Replacements in a minibinder against a 3-keto-disaccharide hydrolase domain

The target was a bacterial 3-keto-disaccharide hydrolase domain-containing protein.

Target sequence: MLRSSLSLCLAFVVGSIAASSHAEEAPLNVPPAGYVALFNGKDLAGWRGGTTEDPQKRRDLSEEERAKKDKASVEDIHKHWTVENGELVNDGNGLYLTTDKDYGDFELLLEYKTVAKADSGIYLRGMPQVQIWDYTKEGGKWDRNADKGSGGLFNNPKGEPGQLPLVLADRPFGQWNTFKIQMVGENVTVHLNDKLVVDNAKMHNYFAKEKPVPAAGPIQLQTHGGEIRWKNVFLKELSAAK

Starting minibinder: DDDEELDYDRAKGLLAQHKYELEVAKEAGDEEAEAKARRLLKRLKQRMRDELGYTDEEIKRESGM

Computed backbone of the complex, before any changes:
Amino acid sequence: MLRSSLSLCLAFVVGSIAASSHAEEAPLNVPPAGYVALFNGKDLAGWRGGTTEDPQKRRDLSEEERAKKDKASVEDIHKHWTVENGELVNDGNGLYLTTDKDYGDFELLLEYKTVAKADSGIYLRGMPQVQIWDYTKEGGKWDRNADKGSGGLFNNPKGEPGQLPLVLADRPFGQWNTFKIQMVGENVTVHLNDKLVVDNAKMHNYFAKEKPVPAAGPIQLQTHGGEIRWKNVFLKELSAAK
Amino acid sequence: DDDEELDYDRAKGLLAQHKYELEVAKEAGDEEAEAKARRLLKRLKQRMRDELGYTDEEIKRESGM
């Protein structure tokens, strides 16, 4: 008479070994503690297509108009944004990859890799942008200060803090660059490859120069005519003080 | 307003938008929308040259056209 009522051998024990804390390289697209992954490593879930457009105008659309626009935009990003071996790849075309969710105060981590003559940017709350470009003379943008490097708040007024990066911190093409970007209130701090390039500078409202940046808006990854690869795109929302 | 000076990010955004509109029009066989998108691209490329100092090579590279 065999009784195999093993119904209470709980599989929850497997989860407890997740406390291992030693010596392994961080897994691709797995966020550190306190962060979420904006890119899941597999598909474009959580993203839509966008361009440079005022977040307020988007809020003023009806739900029906917004849903129609978003559906068409999602179809477009799948033509130009792909996932290859856990890397998010843009072919240089299409709408900008834009988070469905809006974010207020945050710390953003990401890695990117470019080719010669590449140009891109990271929009914060829908505001252009933390600049990415080819810093070399051959890139042809020294007339726009590309010789100063990436990571500046490109659309800040000329001569204002953060408009130019403090140092050239870019790595050569084909190598991964790492950003750490903190936005609290209107102020942005940027590290590129662990070097401070923007030191707590006010980001200006691109769409309404007399107003502060909006309290919240999307993160966007710009397309601009050259292949760019992204990975390890992580965000930590910072608690608002009451 | 419509007379505002073009800057680099507005030009990039409009370029992306008009290329997207052109692709949609071509896929739909919508000749009127295709012609409109082509006119907007032509005007934008001219403004990029005249107002922002883009070279023809830069425009071709960035637009794919």

All structures and effects on binding were computed predictions, not measurements.

Step 1. When R10→M + A16→V + E62→Y was made in the starting binder, predicted binding went up. In helix 1, M10 kept the backbone hydrogen bond to target Y206 and added packing against it, while V16 rested on target T51, L95 and Y96, which alanine had only grazed. In helix 3, Y62 exchanged a salt bridge with target K141 for a hydrogen bond, stopped hydrogen-bonding to target H224, and lay against H224 and G225. Fuller packing may explain the gain, though no replacement was isolated. This design became the parent, the basis for further steps.

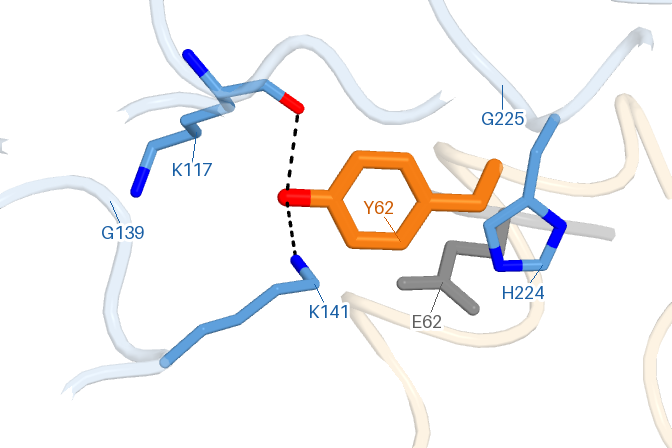
E62→Y near target K141, H224 and G225, with the old side chain gray, the new one orange and target residues blue. Dashes in these pictures mark polar contacts in a single prediction; the text goes by what most predictions agree on, which may be fewer bonds.

Step 2. Following M10→I, the binder was predicted to bind more weakly than the parent. Isoleucine retained both kinds of contact with target Y206, but binder G13 lost its backbone hydrogen bond to target Y96. A beta-branched side chain may fit here less easily than flexible methionine. M10 stayed.

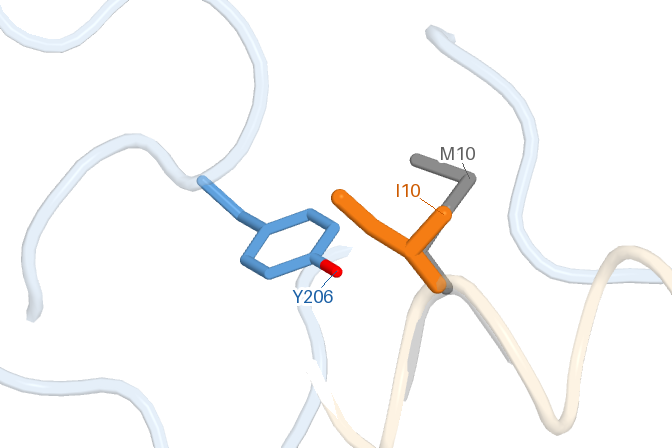
M10→I beside target Y206.

Step 3. Computed scoring placed Y20→R below the parent. In helix 1, tyrosine had covered target A72, D76 and L95 and hydrogen-bonded to the S73 backbone. Arginine kept only the packing on D76 and L95, forming no salt bridge with the aspartate. This patch seemed to prefer a ring to a complementary charge, and arginine was dropped.

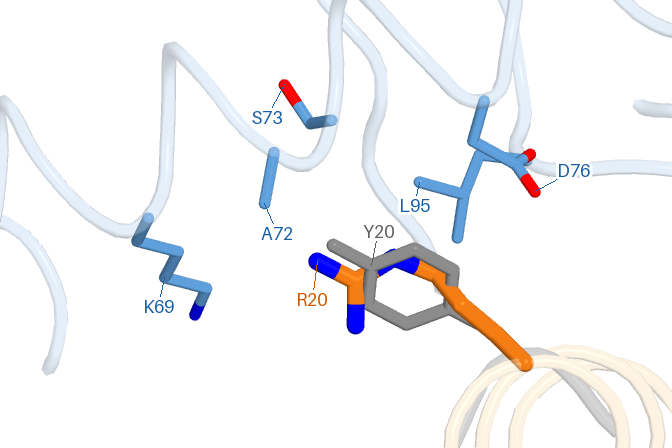
Y20→R near target A72, S73, D76 and L95.

Step 4. Y8→N + E58→D + Y62→K probably impaired binding, and by a large predicted margin. In helix 1, N8 gave up tyrosine's packing on target R144 and F154. K62 lost the contacts with target H224 and G225 and put a positive charge near target K141. Position 58, in helix 3, went from marginal contact to nothing steady. Aromatic loss and charge repulsion were plausible causes that could not be separated. The parent was kept.

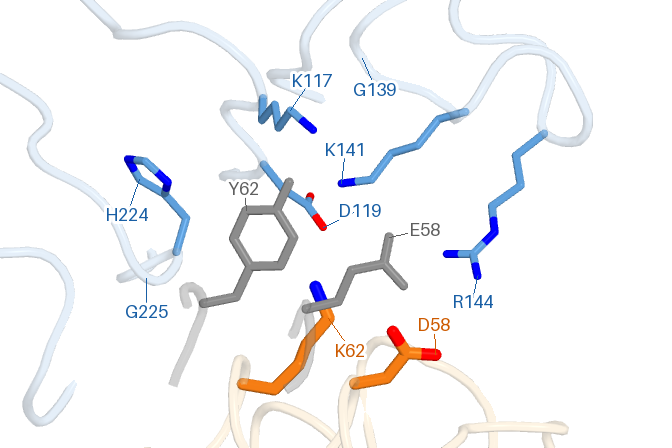
Y62→K + E58→D near target K141, R144, H224 and G225.

Step 5. Carrying K12→G + V16→H + Q17→R, all in helix 1, the binder had poorer modelled binding than the parent. Glycine removed the salt bridge to target D119 and packing on H224. H16 left target T51 and L95 but hydrogen-bonded to the G94 and T223 backbones, and R17 paired with target E53 where glutamine had brushed T51. The new polar contacts apparently did not repay the losses, and none of these replacements was retained.

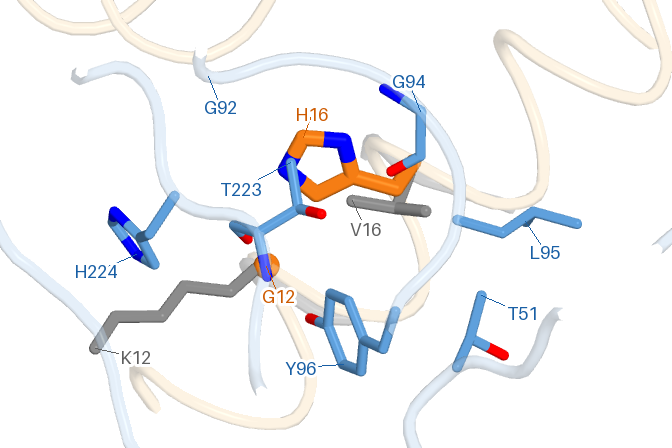
V16→H + K12→G near target G94, L95, Y96, T223 and H224.

Step 6. When D9→P + M10→P + L52→V was made, predicted binding stayed put. Early in helix 1, P9 packed against target Q129 and F154 without aspartate's side-chain hydrogen bonds, while P10 met target P128, N155 and Y206. In helix 2, previously unengaged position 52 gained a backbone hydrogen bond to target R144. Proline is often tolerated in a helix's first turn, and the rearranged contacts may have balanced out. The parent stood.

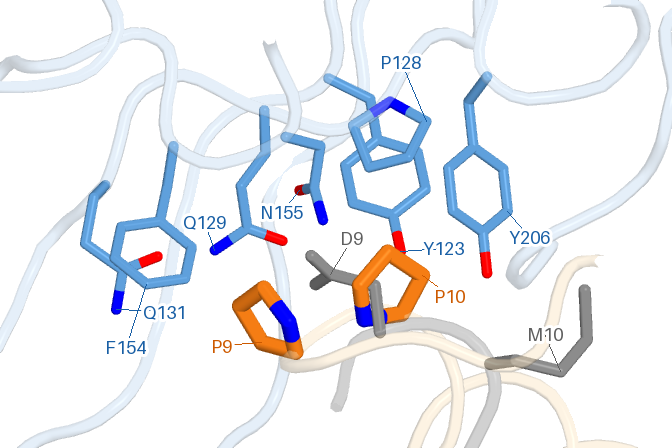
D9→P + M10→P near target P128, Q129, F154, N155 and Y206.

Step 7. Following L52→K, the binder was expected to bind about as strongly as before. Neither side chain had a lasting contact with the target, which probably explains the indifference despite some contact changes elsewhere. L52 was retained.

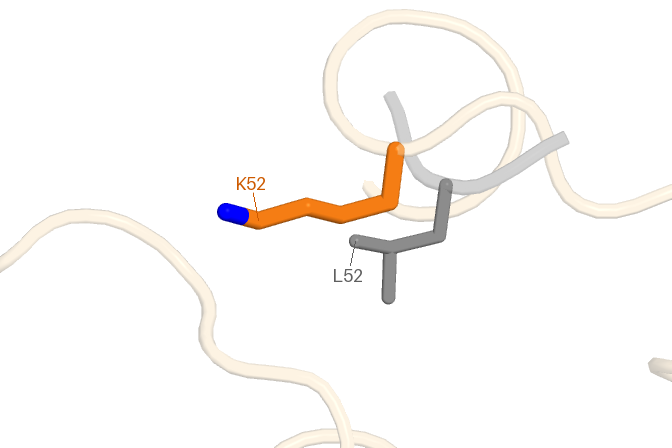
L52→K, with no target residue close enough to draw.

Step 8. Computed scoring placed G13→L far below the parent. Glycine, in helix 1, had hydrogen-bonded through its backbone to target Y96. With leucine, the binder could not be positioned reliably, so there were no new contacts to interpret. The helix may approach the target too closely here to admit a bulky side chain. G13 stayed.

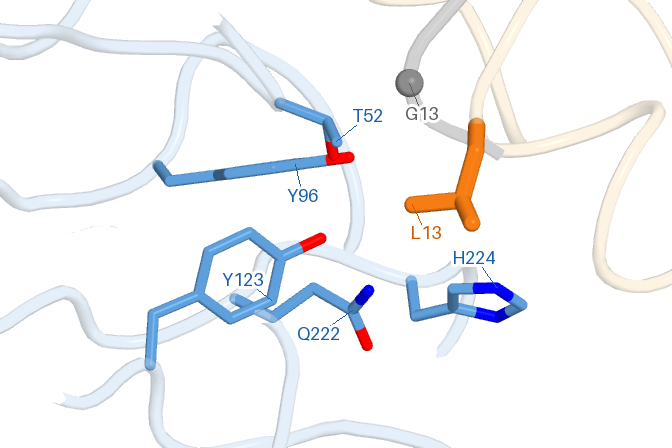
G13→L near target T52, Y96, Y123, Q222 and H224.

Step 9. D7→V probably impaired binding severely, according to the prediction. Aspartate, in the loop before helix 1, had hydrogen-bonded to and leaned on target Y206, whereas valine made no persistent contact. The binder shifted, parting its Y8 from target F154 and costing its D9 contacts with target P128 and Q129. This suggested that D7 helps seat the start of the helix, and it was kept.

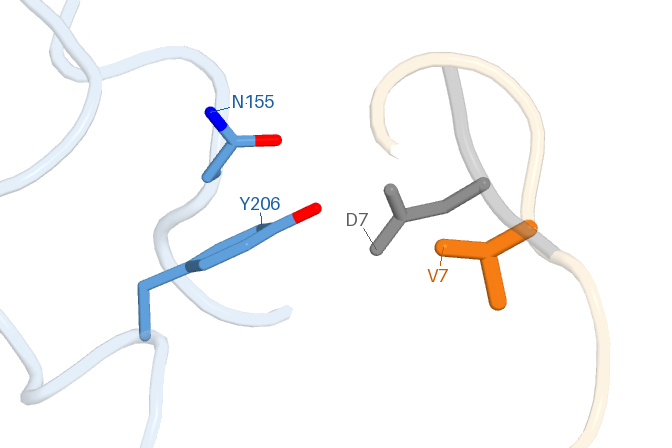
D7→V near target N155 and Y206.

Step 10. Carrying Y20→F, the binder improved on the parent in predicted binding. Removing the hydroxyl removed the hydrogen bond to target S73, but the ring now packed against that residue as well as A72, D76 and L95. Binder M10 also reached target T52, although binder D9 and K12 lost some packing. The ring's fit seemed to matter more than the hydroxyl. This design became the parent.

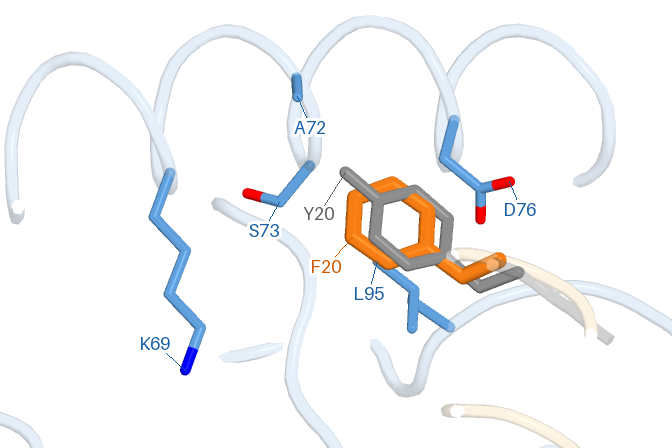
Y20→F near target A72, S73, D76 and L95.

Step 11. When D9→N + M10→T + F20→V was made, predicted binding went down. N9 still hydrogen-bonded to target Q129 and N155. T10 exchanged methionine's packing on target T52 and Y206 for a further hydrogen bond to Y206, and V20 fell short of target A72 and S73. Lost packing at either position could have been responsible, consistent with steps 2 and 3. The parent remained.

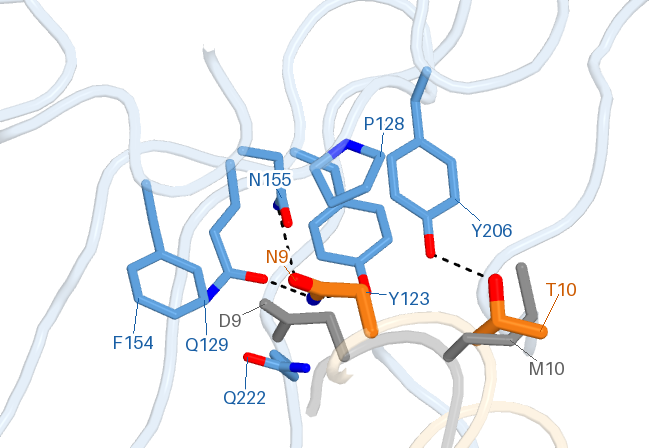
D9→N + M10→T near target Y123, Q129, N155 and Y206.

Step 12. Following E4→Q, modelled binding was about as strong as before. Neither residue engaged the target from the binder's N-terminal loop, so this charge appeared unimportant. E4 stayed.

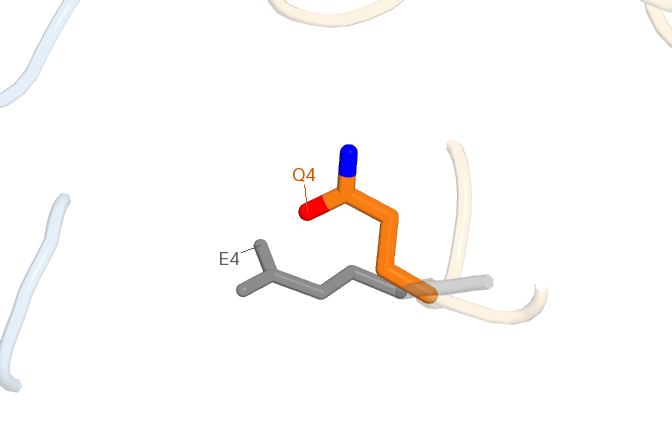
E4→Q, with no target residue near enough to show.

Step 13. Computed scoring placed S63→L level with the parent. Both side chains, in helix 3, only skimmed target N93. A new backbone hydrogen bond from binder G64 to that residue brought no evident benefit, and S63 was kept.

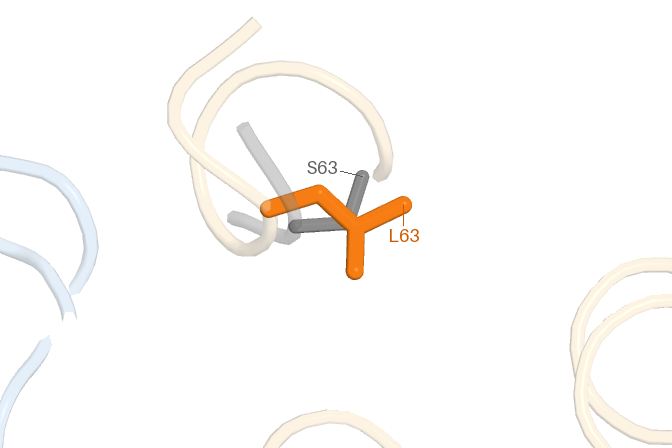
S63→L, with no target residue within drawing range.

Step 14. D9→T probably improved binding, as modelled. Threonine kept the hydrogen bonds to target Q129 and N155, lost those to T52 and Q222, and gained packing on P128, N155 and Y206. A small neutral residue with both a hydroxyl and a methyl group may be easier to bury here than a carboxylate. Aspartate had made the same contacts in earlier parents, however, so contacts alone did not explain the gain. This design became the parent.

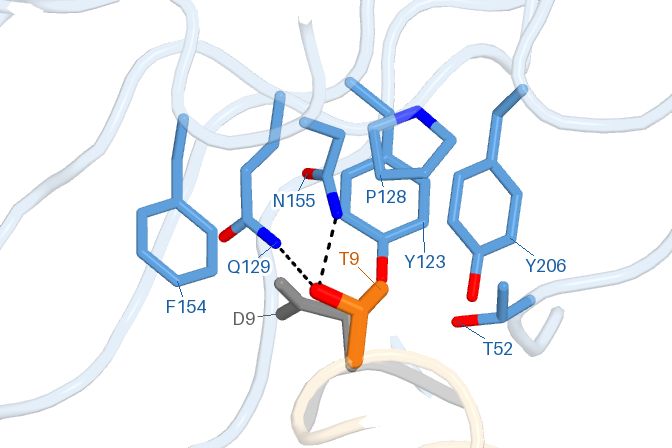
D9→T near target P128, Q129, N155 and Y206.

Step 15. Carrying R61→Q, the binder was essentially unchanged in predicted binding. In helix 3, arginine had hydrogen-bonded to the target A116 backbone and lain against K117 and G225. Glutamine bonded to the target K117 and H224 backbones and still touched G225, apparently an even trade. R61 stayed.

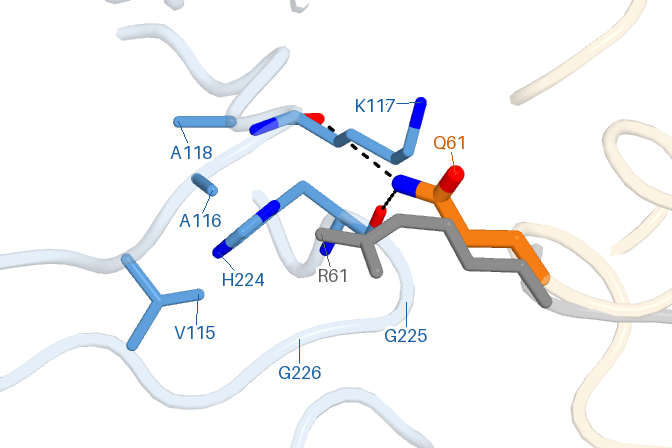
R61→Q near target A116, K117, H224 and G225.

Step 16. When F20→H was made, predicted binding held about steady. Histidine lost contact with target S73 but still covered A72, D76 and L95, suggesting that another compact ring could serve. F20 was retained.

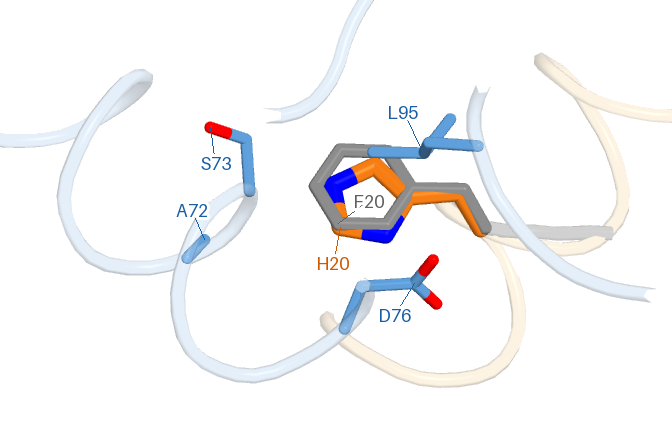
F20→H near target A72, S73, D76 and L95.

The best design came from step 14 and carried D9→T + R10→M + A16→V + Y20→F + E62→Y. Its predicted binding was far better than the starting binder's, with a confidently modelled interface.

Final sequence: DDDEELDYTMAKGLLVQHKFELEVAKEAGDEEAEAKARRLLKRLKQRMRDELGYTDEEIKRYSGM

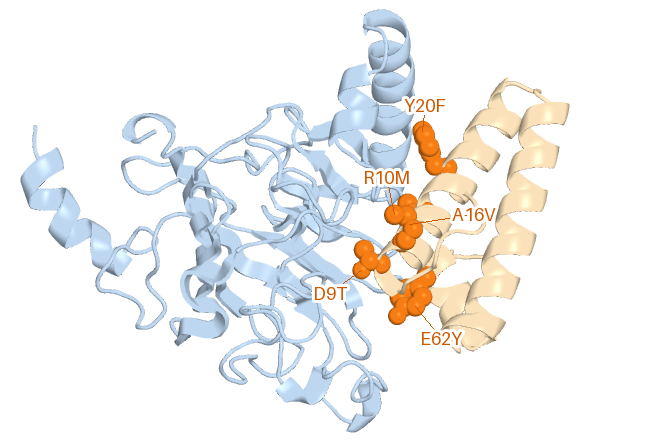
The final complex, with the target pale blue, the binder pale orange and side chains that differ from the start as orange spheres.

The predictions favored an interface carried by helix 1 and the loop before it. Around target Y206, that meant aspartate at binder position 7, small polar threonine at 9 and flexible methionine at 10. Further along, they favored glycine at 13 and phenylalanine or histidine at 20, over target A72, D76 and L95. With support only from combined replacements, they also favored binder Y8 against target R144, binder K12 paired with target D119, binder V16 on target L95 and Y96, and binder Y62 against target H224. Binder positions 4, 52, 61 and 63 tolerated what was tried. The changes to avoid, as modelled, were above all bulk at 13 and valine at 7, followed by isoleucine at 10, arginine at 20 and possibly a positive charge at 62 beside target K141.